The target was a DUF1659 domain-containing protein from Eubacteriales, and the sequence used may be just one domain of it.

Target sequence: MAIERNVNSIGMKMVNNYGTVDGEVLRKSKTYKNVKAAATDAAIMATYKALDGLQQPAAENCYVVTTEELVETV

Starting minibinder, 82 residues: DEDDEDEEEDEDEQLPAVRRARRRLIRKYGNARKVRRGLRRLRKVYRRLKRKGVLKEALSKEDQVKLLIRMLFLAAKKIMNQ

Computed backbone of the complex, before any changes:
Amino acid sequence: MAIERNVNSIGMKMVNNYGTVDGEVLRKSKTYKNVKAAATDAAIMATYKALDGLQQPAAENCYVVTTEELVETV
Amino acid sequence: DEDDEDEEEDEDEQLPAVRRARRRLIRKYGNARKVRRGLRRLRKVYRRLKRKGVLKEALSKEDQVKLLIRMLFLAAKKIMNQ
């Protein structure tokens, strides 16, 4: 019995700064799903920067979120 | 619009889902001129990403269309909130 790790999905998570509310910085994230497994970090970062330039909040971070499935092989 | 020369639309902008989203935004904001200005900004950004091969590398066609619609919404909202 062997257990393998398979990539199930990849997403790009942006953390956006919406400015100060009541003396505290308001940050919210948005994850863009269904990024291809073959996507390079450069392509992901270019997409992130383009979205930052079009949106009102200032983007602060770009994360690659990977979900992996553990599967039993026969 | 001071610069009214329209660049050629991207072929993805002609897709029914994208045209519906564009029409909805114009109806929602009631200001077609500002929405068109936002679209010109979007078109330049989107075309650059396509030229670099970034979108095809990172996303399926379906998800590229969803991203374009998201960019359309973001661009229009930013212009209308200025």

The site centred on a largely nonpolar face of a target helix, from Ala43 to Leu54. Around it lay a strand carrying Lys30 and Tyr32, a loop from Asn34 to Thr40, and Gln55 and Gln56 just past the helix. The binder met this surface with its second, third and fourth helices. All structures and binding outcomes here were predicted by computation, and none was measured. Each design was made from the current lead and compared with it, beginning with the starting minibinder.

## Design 1: Leu59His

Leu59His came out far behind in the prediction. Binder Leu59, in the loop between helices 3 and 4, had only brushed target Lys33 through Lys36, yet with histidine the binder could not be placed reliably. Such light contacts hardly explained the loss, though the spot may disfavor a polar side chain.

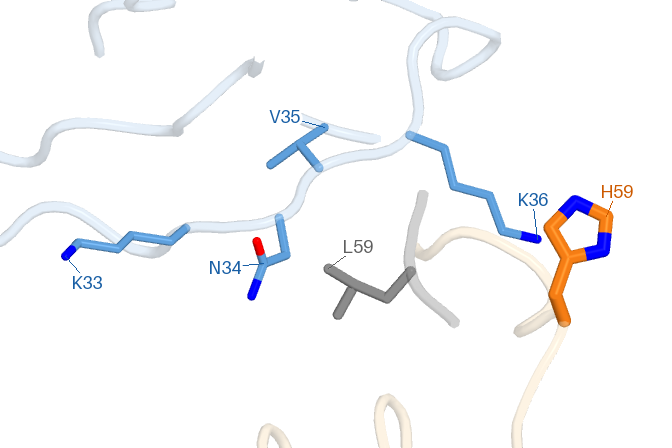
Leu59His laid onto the earlier pose, with the old side chain gray, the new one orange and target Lys33, Asn34, Val35 and Lys36 blue. Here and below, any dashes link polar atoms that lie close in one sampled model; the text goes by what most predictions agree on, which may be fewer bonds.

## Design 2: Asp63Pro

With Asp63Pro, the prediction fell far behind the current lead. Binder Asp63, early in helix 4, had rested against target Asn34 and hydrogen-bonded to it. The proline design had no dependable binding mode. Proline lacks both the carboxylate and a backbone NH, so the cause could have been the lost contact, a distorted helix or both.

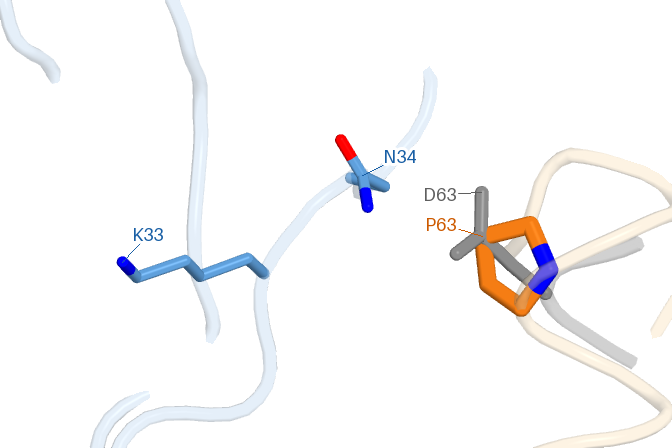
Asp63Pro beside target Lys33 and Asn34.

## Design 3: Arg22Lys/Lys56Pro/Glu57Val

Arg22Lys/Lys56Pro/Glu57Val also finished far behind, with no trustworthy model of the complex. In binder helix 3, the Lys56 backbone had hydrogen-bonded to target Lys36, while Glu57 had hydrogen-bonded to target Thr40 and touched Ala43. Binder Arg22, in helix 1, had no lasting contact. Proline may have disturbed the backbone where it met the target loop, but it was not tested alone.

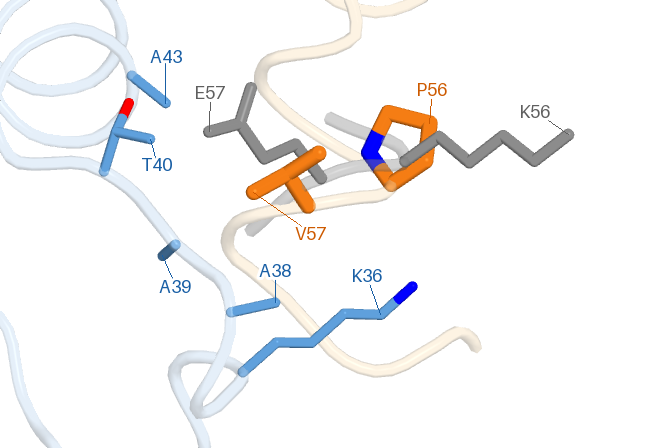
Glu57Val and Lys56Pro near target Lys36, Ala39, Thr40 and Ala43.

## Design 4: Ser60Trp/Asp63Arg/Ala75Phe

The prediction put Ser60Trp/Asp63Arg/Ala75Phe far behind and gave no clear placement. Ser60 in the binder loop had grazed target Lys36, and Ala75 in helix 4 had grazed target Leu54. Both became large aromatics, while the aspartate facing target Asn34 became long and positive. Crowding was a plausible cause, though no single replacement could be blamed.

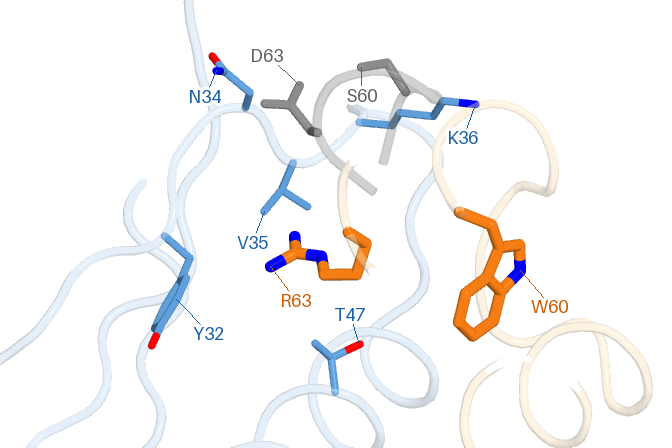
Asp63Arg and Ser60Trp laid onto the earlier pose, with target Tyr32, Asn34, Val35, Lys36 and Thr47.

## Design 5: Leu59Phe

Leu59Phe came out far ahead in the prediction and became the current lead. Where leucine had only skimmed the target loop, phenylalanine packed against target Val35 and Thr47, reaching both loop and helix. The larger nonpolar side chain probably filled space that leucine had left open. Given the histidine result, a ring alone seemed insufficient without hydrophobic character.

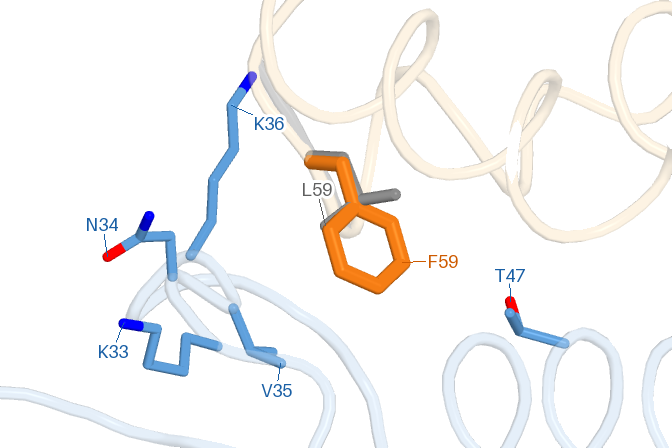
Leu59Phe with target Lys33 through Lys36 and Thr47.

## Design 6: Arg41Lys

Arg41Lys came out about level and was not kept. Arg41, in binder helix 2, had hydrogen-bonded to the backbone of target Gly53, near the end of the target helix. The shorter lysine retained the charge but scarcely reached that glycine, suggesting that the bond added little to predicted binding.

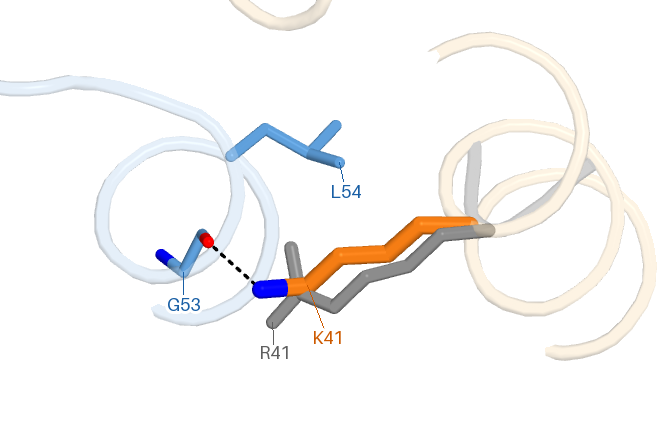
Arg41Lys next to target Gly53 and Leu54.

## Design 7: Arg41Ile/Arg70Trp/Leu74Ser

Arg41Ile/Arg70Trp/Leu74Ser fell behind in the prediction. Binder Ile41 lost the bond to target Gly53 and only brushed Leu54. On binder helix 4, Trp70 kept arginine's packing and hydrogen bond with target Tyr32 and also lay against Lys30, while Ser74 still touched target Gln55, as leucine had. Serine offers less nonpolar surface and favors helices less, which may have contributed, but the three effects were not separated.

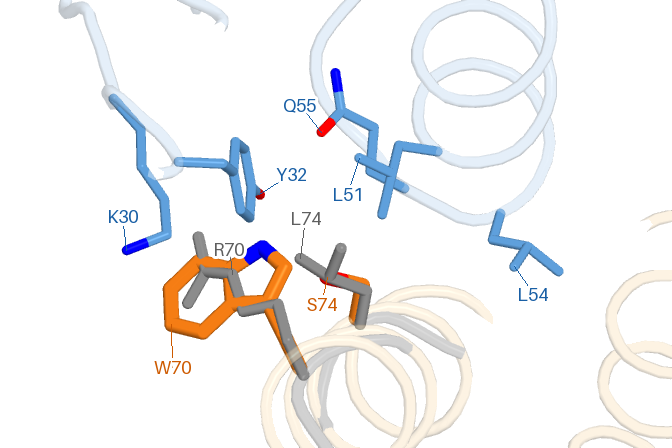
Arg70Trp and Leu74Ser facing target Lys30, Tyr32, Leu51, Leu54 and Gln55.

## Design 8: Leu42Ala/Lys44Arg/Ala58Met

Leu42Ala/Lys44Arg/Ala58Met moved ahead in the prediction, and all three replacements joined Phe59 in the current lead. In binder helix 3, Met58 preserved alanine's backbone hydrogen bond with target Lys36 and added packing against Val35, Ala43, Ile44 and Thr47. In binder helix 2, position 42 still touched target Leu54, and position 44 still lacked a regular partner. A flexible nonpolar chain fitting between the target's loop and helix was the likeliest source of the gain, although no design isolated it.

Nearby contacts shifted too. Binder Phe59 traded target Thr47 for Asn34, binder Asp63 lost its hydrogen bond to that asparagine, and binder Met71 left target Leu51. Binder Arg70 also came close to the like charge of target Lys30.

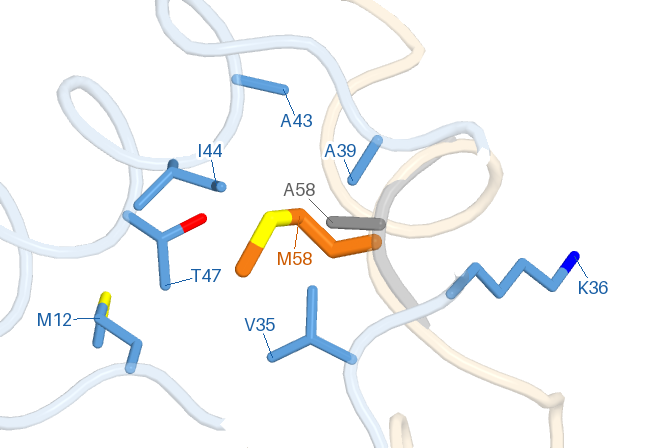
Ala58Met among target Met12, Val35, Lys36, Ala43, Ile44 and Thr47.

## Design 9: Arg70Asp

Arg70Asp left the prediction about even, and the current lead stood. Aspartate turned the like-charge pairing with target Lys30 into a salt bridge, while maintaining the packing and hydrogen bond with Tyr32. The better charge match brought no evident benefit, perhaps because water competes well for such charged groups.

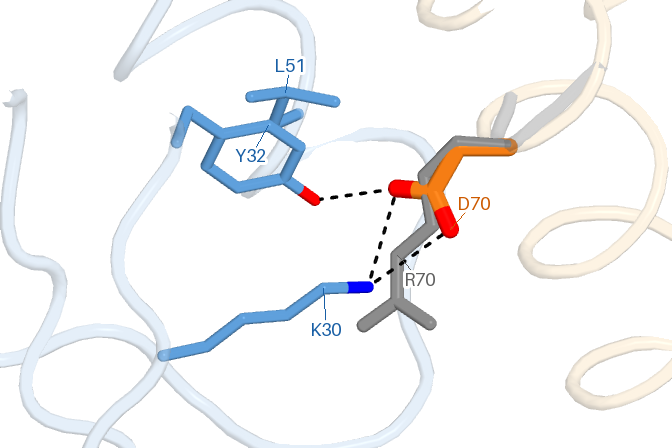
Arg70Asp with target Lys30, Tyr32 and Leu51.

## Design 10: Ala32Lys/Glu57Ile/Phe73Ile

Ala32Lys/Glu57Ile/Phe73Ile roughly tied with the current lead and was not carried forward. Binder positions 32 and 73, in helices 2 and 4, made no persistent contact before or after. Binder Ile57 gave up glutamate's hydrogen bonds to target Thr40, but stayed against Ala43 and formed a backbone hydrogen bond with Ala39. Binder Asn81 also lost a hydrogen bond to target Gln56, at no apparent net cost.

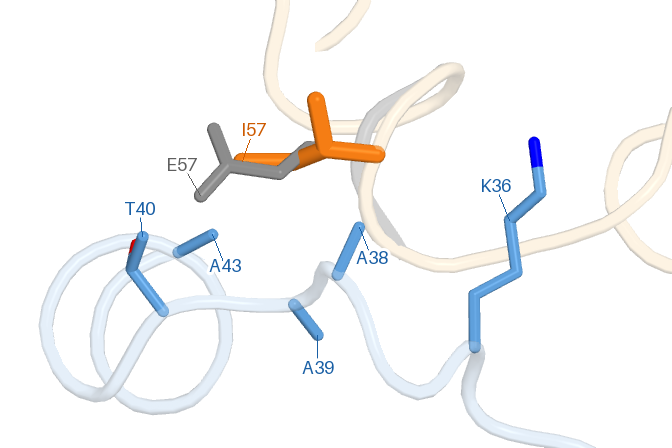
Glu57Ile near target Lys36, Ala38, Ala39, Thr40 and Ala43.

## Design 11: Glu57Ala/Arg70Pro/Ile79Val

The prediction placed Glu57Ala/Arg70Pro/Ile79Val behind. Binder Ala57 lost the bonds to target Thr40 and made only glancing contact with Lys36, Ala39 and Ala43. Binder Pro70 no longer engaged target Tyr32, and position 79, further along helix 4, remained outside the interface. A proline within that helix probably strained it, though the thinner packing at 57 may have mattered as well.

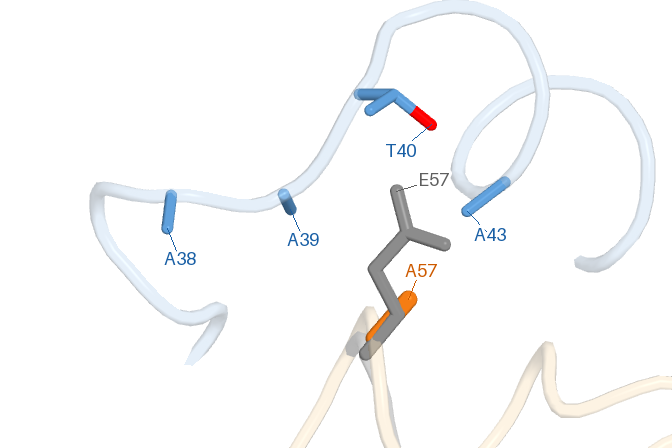
Glu57Ala beside target Ala38, Ala39, Thr40 and Ala43.

## Design 12: Leu67Lys/Arg70Phe/Leu74Arg

Leu67Lys/Arg70Phe/Leu74Arg trailed the current lead in the prediction. Along binder helix 4, Lys67 held on to target Tyr32 but lost Leu51, and Arg74 merely grazed target Leu54 and Gln55. Binder Phe70 lay against target Lys30, Tyr32 and Leu51 without the former hydrogen bond, and binder Asn81 came away from target Gln56. Putting charges in place of two leucines beside a nonpolar patch was the likely liability, although neither was tested singly.

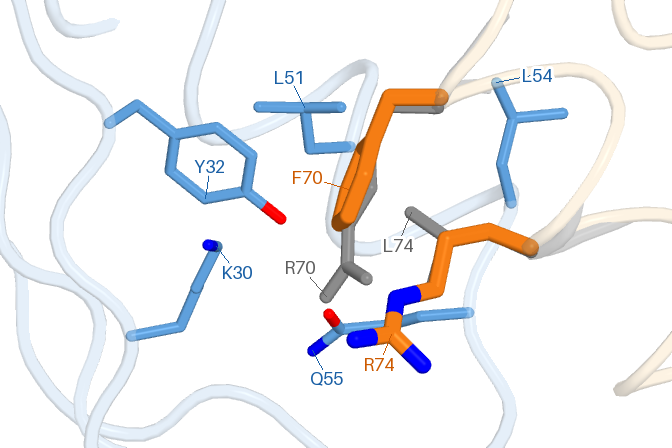
Leu74Arg and Arg70Phe opposite target Lys30, Tyr32, Leu51, Leu54 and Gln55.

## Design 13: Leu49Lys

Leu49Lys finished about level, so leucine stayed. From binder helix 2, lysine covered target Ala46 and Ala50 as leucine had, presumably using its methylene chain while leaving the charge in solvent. Elsewhere, binder Met71 regained target Leu51, and binder Arg41 lost its bond to target Gly53.

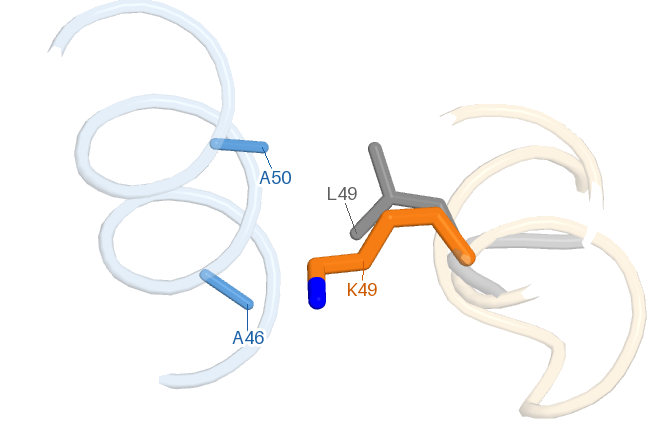
Leu49Lys with target Ala46 and Ala50.

## Design 14: Glu57Ile

On its own, Glu57Ile came out neither ahead nor behind and was not retained. Isoleucine again touched target Ala43 and made a backbone hydrogen bond with Ala39. Glutamate's bonds to target Thr40 therefore appeared replaceable, at least when another contact with the target loop took over.

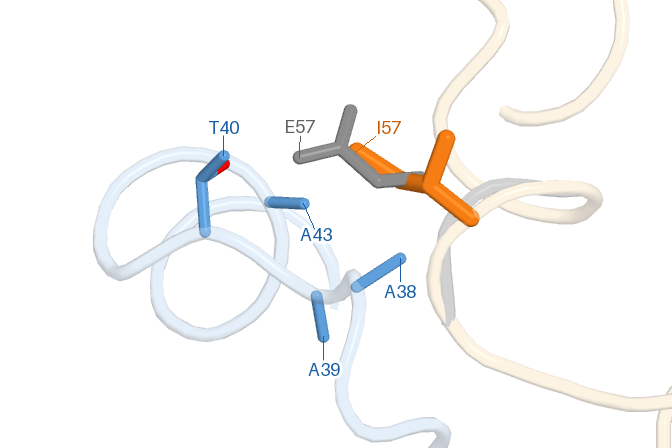
Glu57Ile alongside target Ala38, Ala39, Thr40 and Ala43.

## Design 15: Arg70Ile

The prediction had Arg70Ile on a par with the current lead, which remained in place. Isoleucine still leaned on target Tyr32, but had neither the hydrogen bond nor a charge near Lys30. Together with the aspartate result, this suggested that charge mattered little at binder position 70.

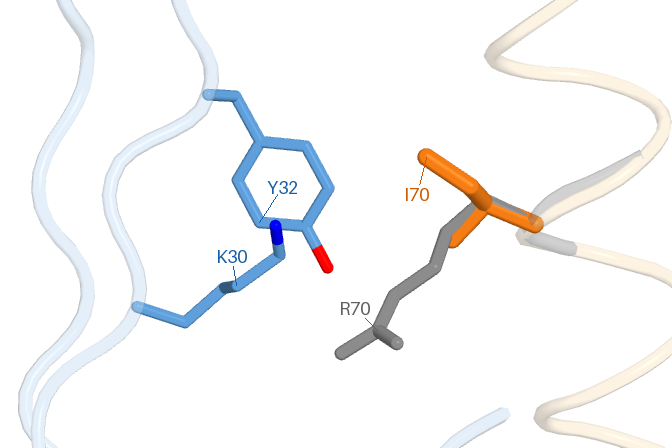
Arg70Ile next to target Lys30 and Tyr32.

## Design 16: Lys28Arg/Glu57Val/Arg70Ser

Lys28Arg/Glu57Val/Arg70Ser ran about even and was not kept. Binder position 28, in helix 1, stayed clear of the interface. Binder Val57 exchanged glutamate's contacts for a backbone hydrogen bond with target Ala39, and binder Ser70 hardly reached target Tyr32. Tolerance of valine here pointed toward Lys56Pro as the trouble in design 3, although the background sequence had since changed.

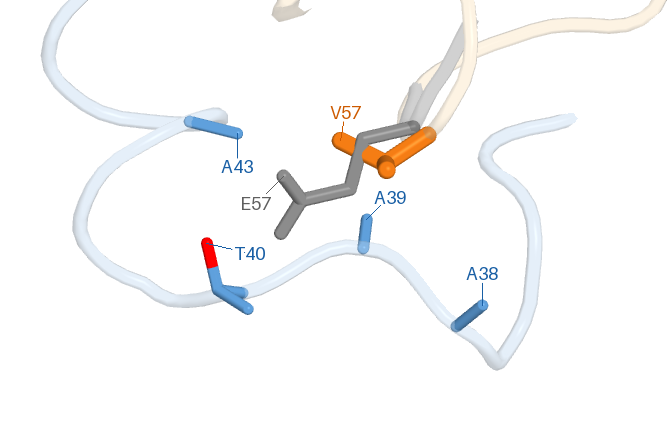
Glu57Val near target Ala38, Ala39, Thr40 and Ala43.

## Design 17: Ala42Val/Leu49Tyr/Phe59Lys

Ala42Val/Leu49Tyr/Phe59Lys dropped far behind in the prediction. Binder Lys59 hydrogen-bonded to the backbone of target Lys33 but lost the ring's packing against Asn34 and Val35. Binder Tyr49 kept target Ala46 and swapped Ala50 for packing and hydrogen bonds with Thr47. Binder Val42 only skimmed target Leu54, and binder Val45 lost target Ala50, though binder Met71 recovered target Leu51. Losing the hydrophobic residue at 59 would fit the histidine result, but the bulkier helix 2 replacements may have shared the blame.

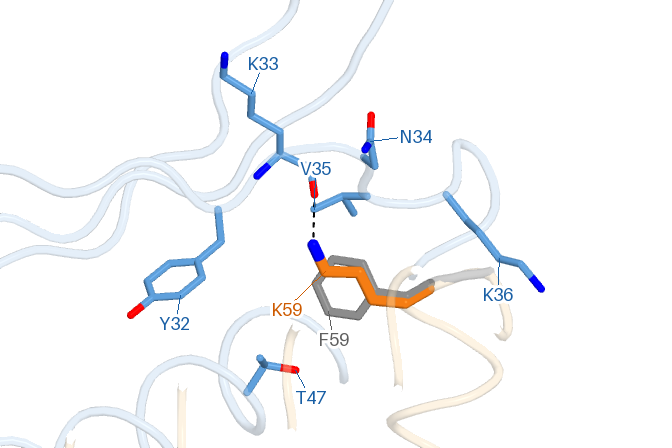
Phe59Lys with target Tyr32 through Lys36 and Thr47.

## Design 18: Glu57Ala/Met58His/Arg70Asp

Glu57Ala/Met58His/Arg70Asp came out behind in the prediction. Binder His58 kept the backbone bond with target Lys36 and touched Ala39, Ala43 and Ile44, but lost Val35 and met Thr47 through a hydrogen bond instead of packing. Binder Ala57 again made only faint contact, while Asp70 engaged target Lys30 and Tyr32 as before. Since Arg70Asp alone had been neutral, the cost probably lay with the polar ring at 58, the small side chain at 57 or both.

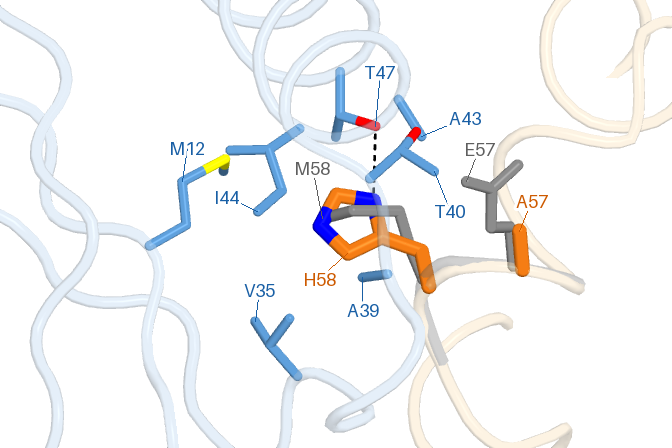
Met58His and Glu57Ala among target Val35, Ala39, Thr40, Ala43, Ile44 and Thr47.

## The overall lead

The best of the series was design 8, which carried Leu42Ala/Lys44Arg/Ala58Met/Leu59Phe and came out far ahead of the start, with a confidently predicted interface.

Final sequence: DEDDEDEEEDEDEQLPAVRRARRRLIRKYGNARKVRRGLRRARRVYRRLKRKGVLKEMFSKEDQVKLLIRMLFLAAKKIMNQ

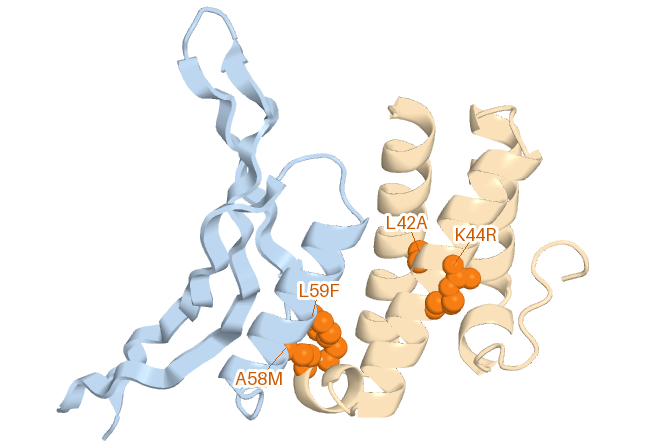
The whole final complex, with the target pale blue, the binder pale orange and side chains that differ from the start as orange spheres.

## What the target wants from a binder

The predictions most clearly favored hydrophobic side chains between the target's Val35 loop and its helix. Phenylalanine was the best residue tried at binder position 59. Methionine at 58, reaching target Val35, Ala43, Ile44 and Thr47, probably helped too. The lead also covered the target helix with binder Ala42, Val45, Leu49, Val54 and Met71, and set Leu67 and Leu74 against target Tyr32, Leu51 and Gln55. Backbone bonds from binder 56 and 58 held target Lys36, while binder Lys78 and Asn81 met the Gln55 and Gln56 end of the site. Several of these positions were never varied.

There was more latitude at binder 41 and 49, which accepted lysine, at 57, which accepted isoleucine or valine, and at 70, which accepted aspartate, isoleucine or serine. A new salt bridge to target Lys30 gave no predicted advantage. The predictions argued against polar residues at binder 59 and proline at 63. From combined replacements only, they also cautioned against proline at 56 or 70, alanine at 57, histidine at 58, added bulk at 60, 63 and 75, and polar or charged substitutes for the leucines at 67 and 74.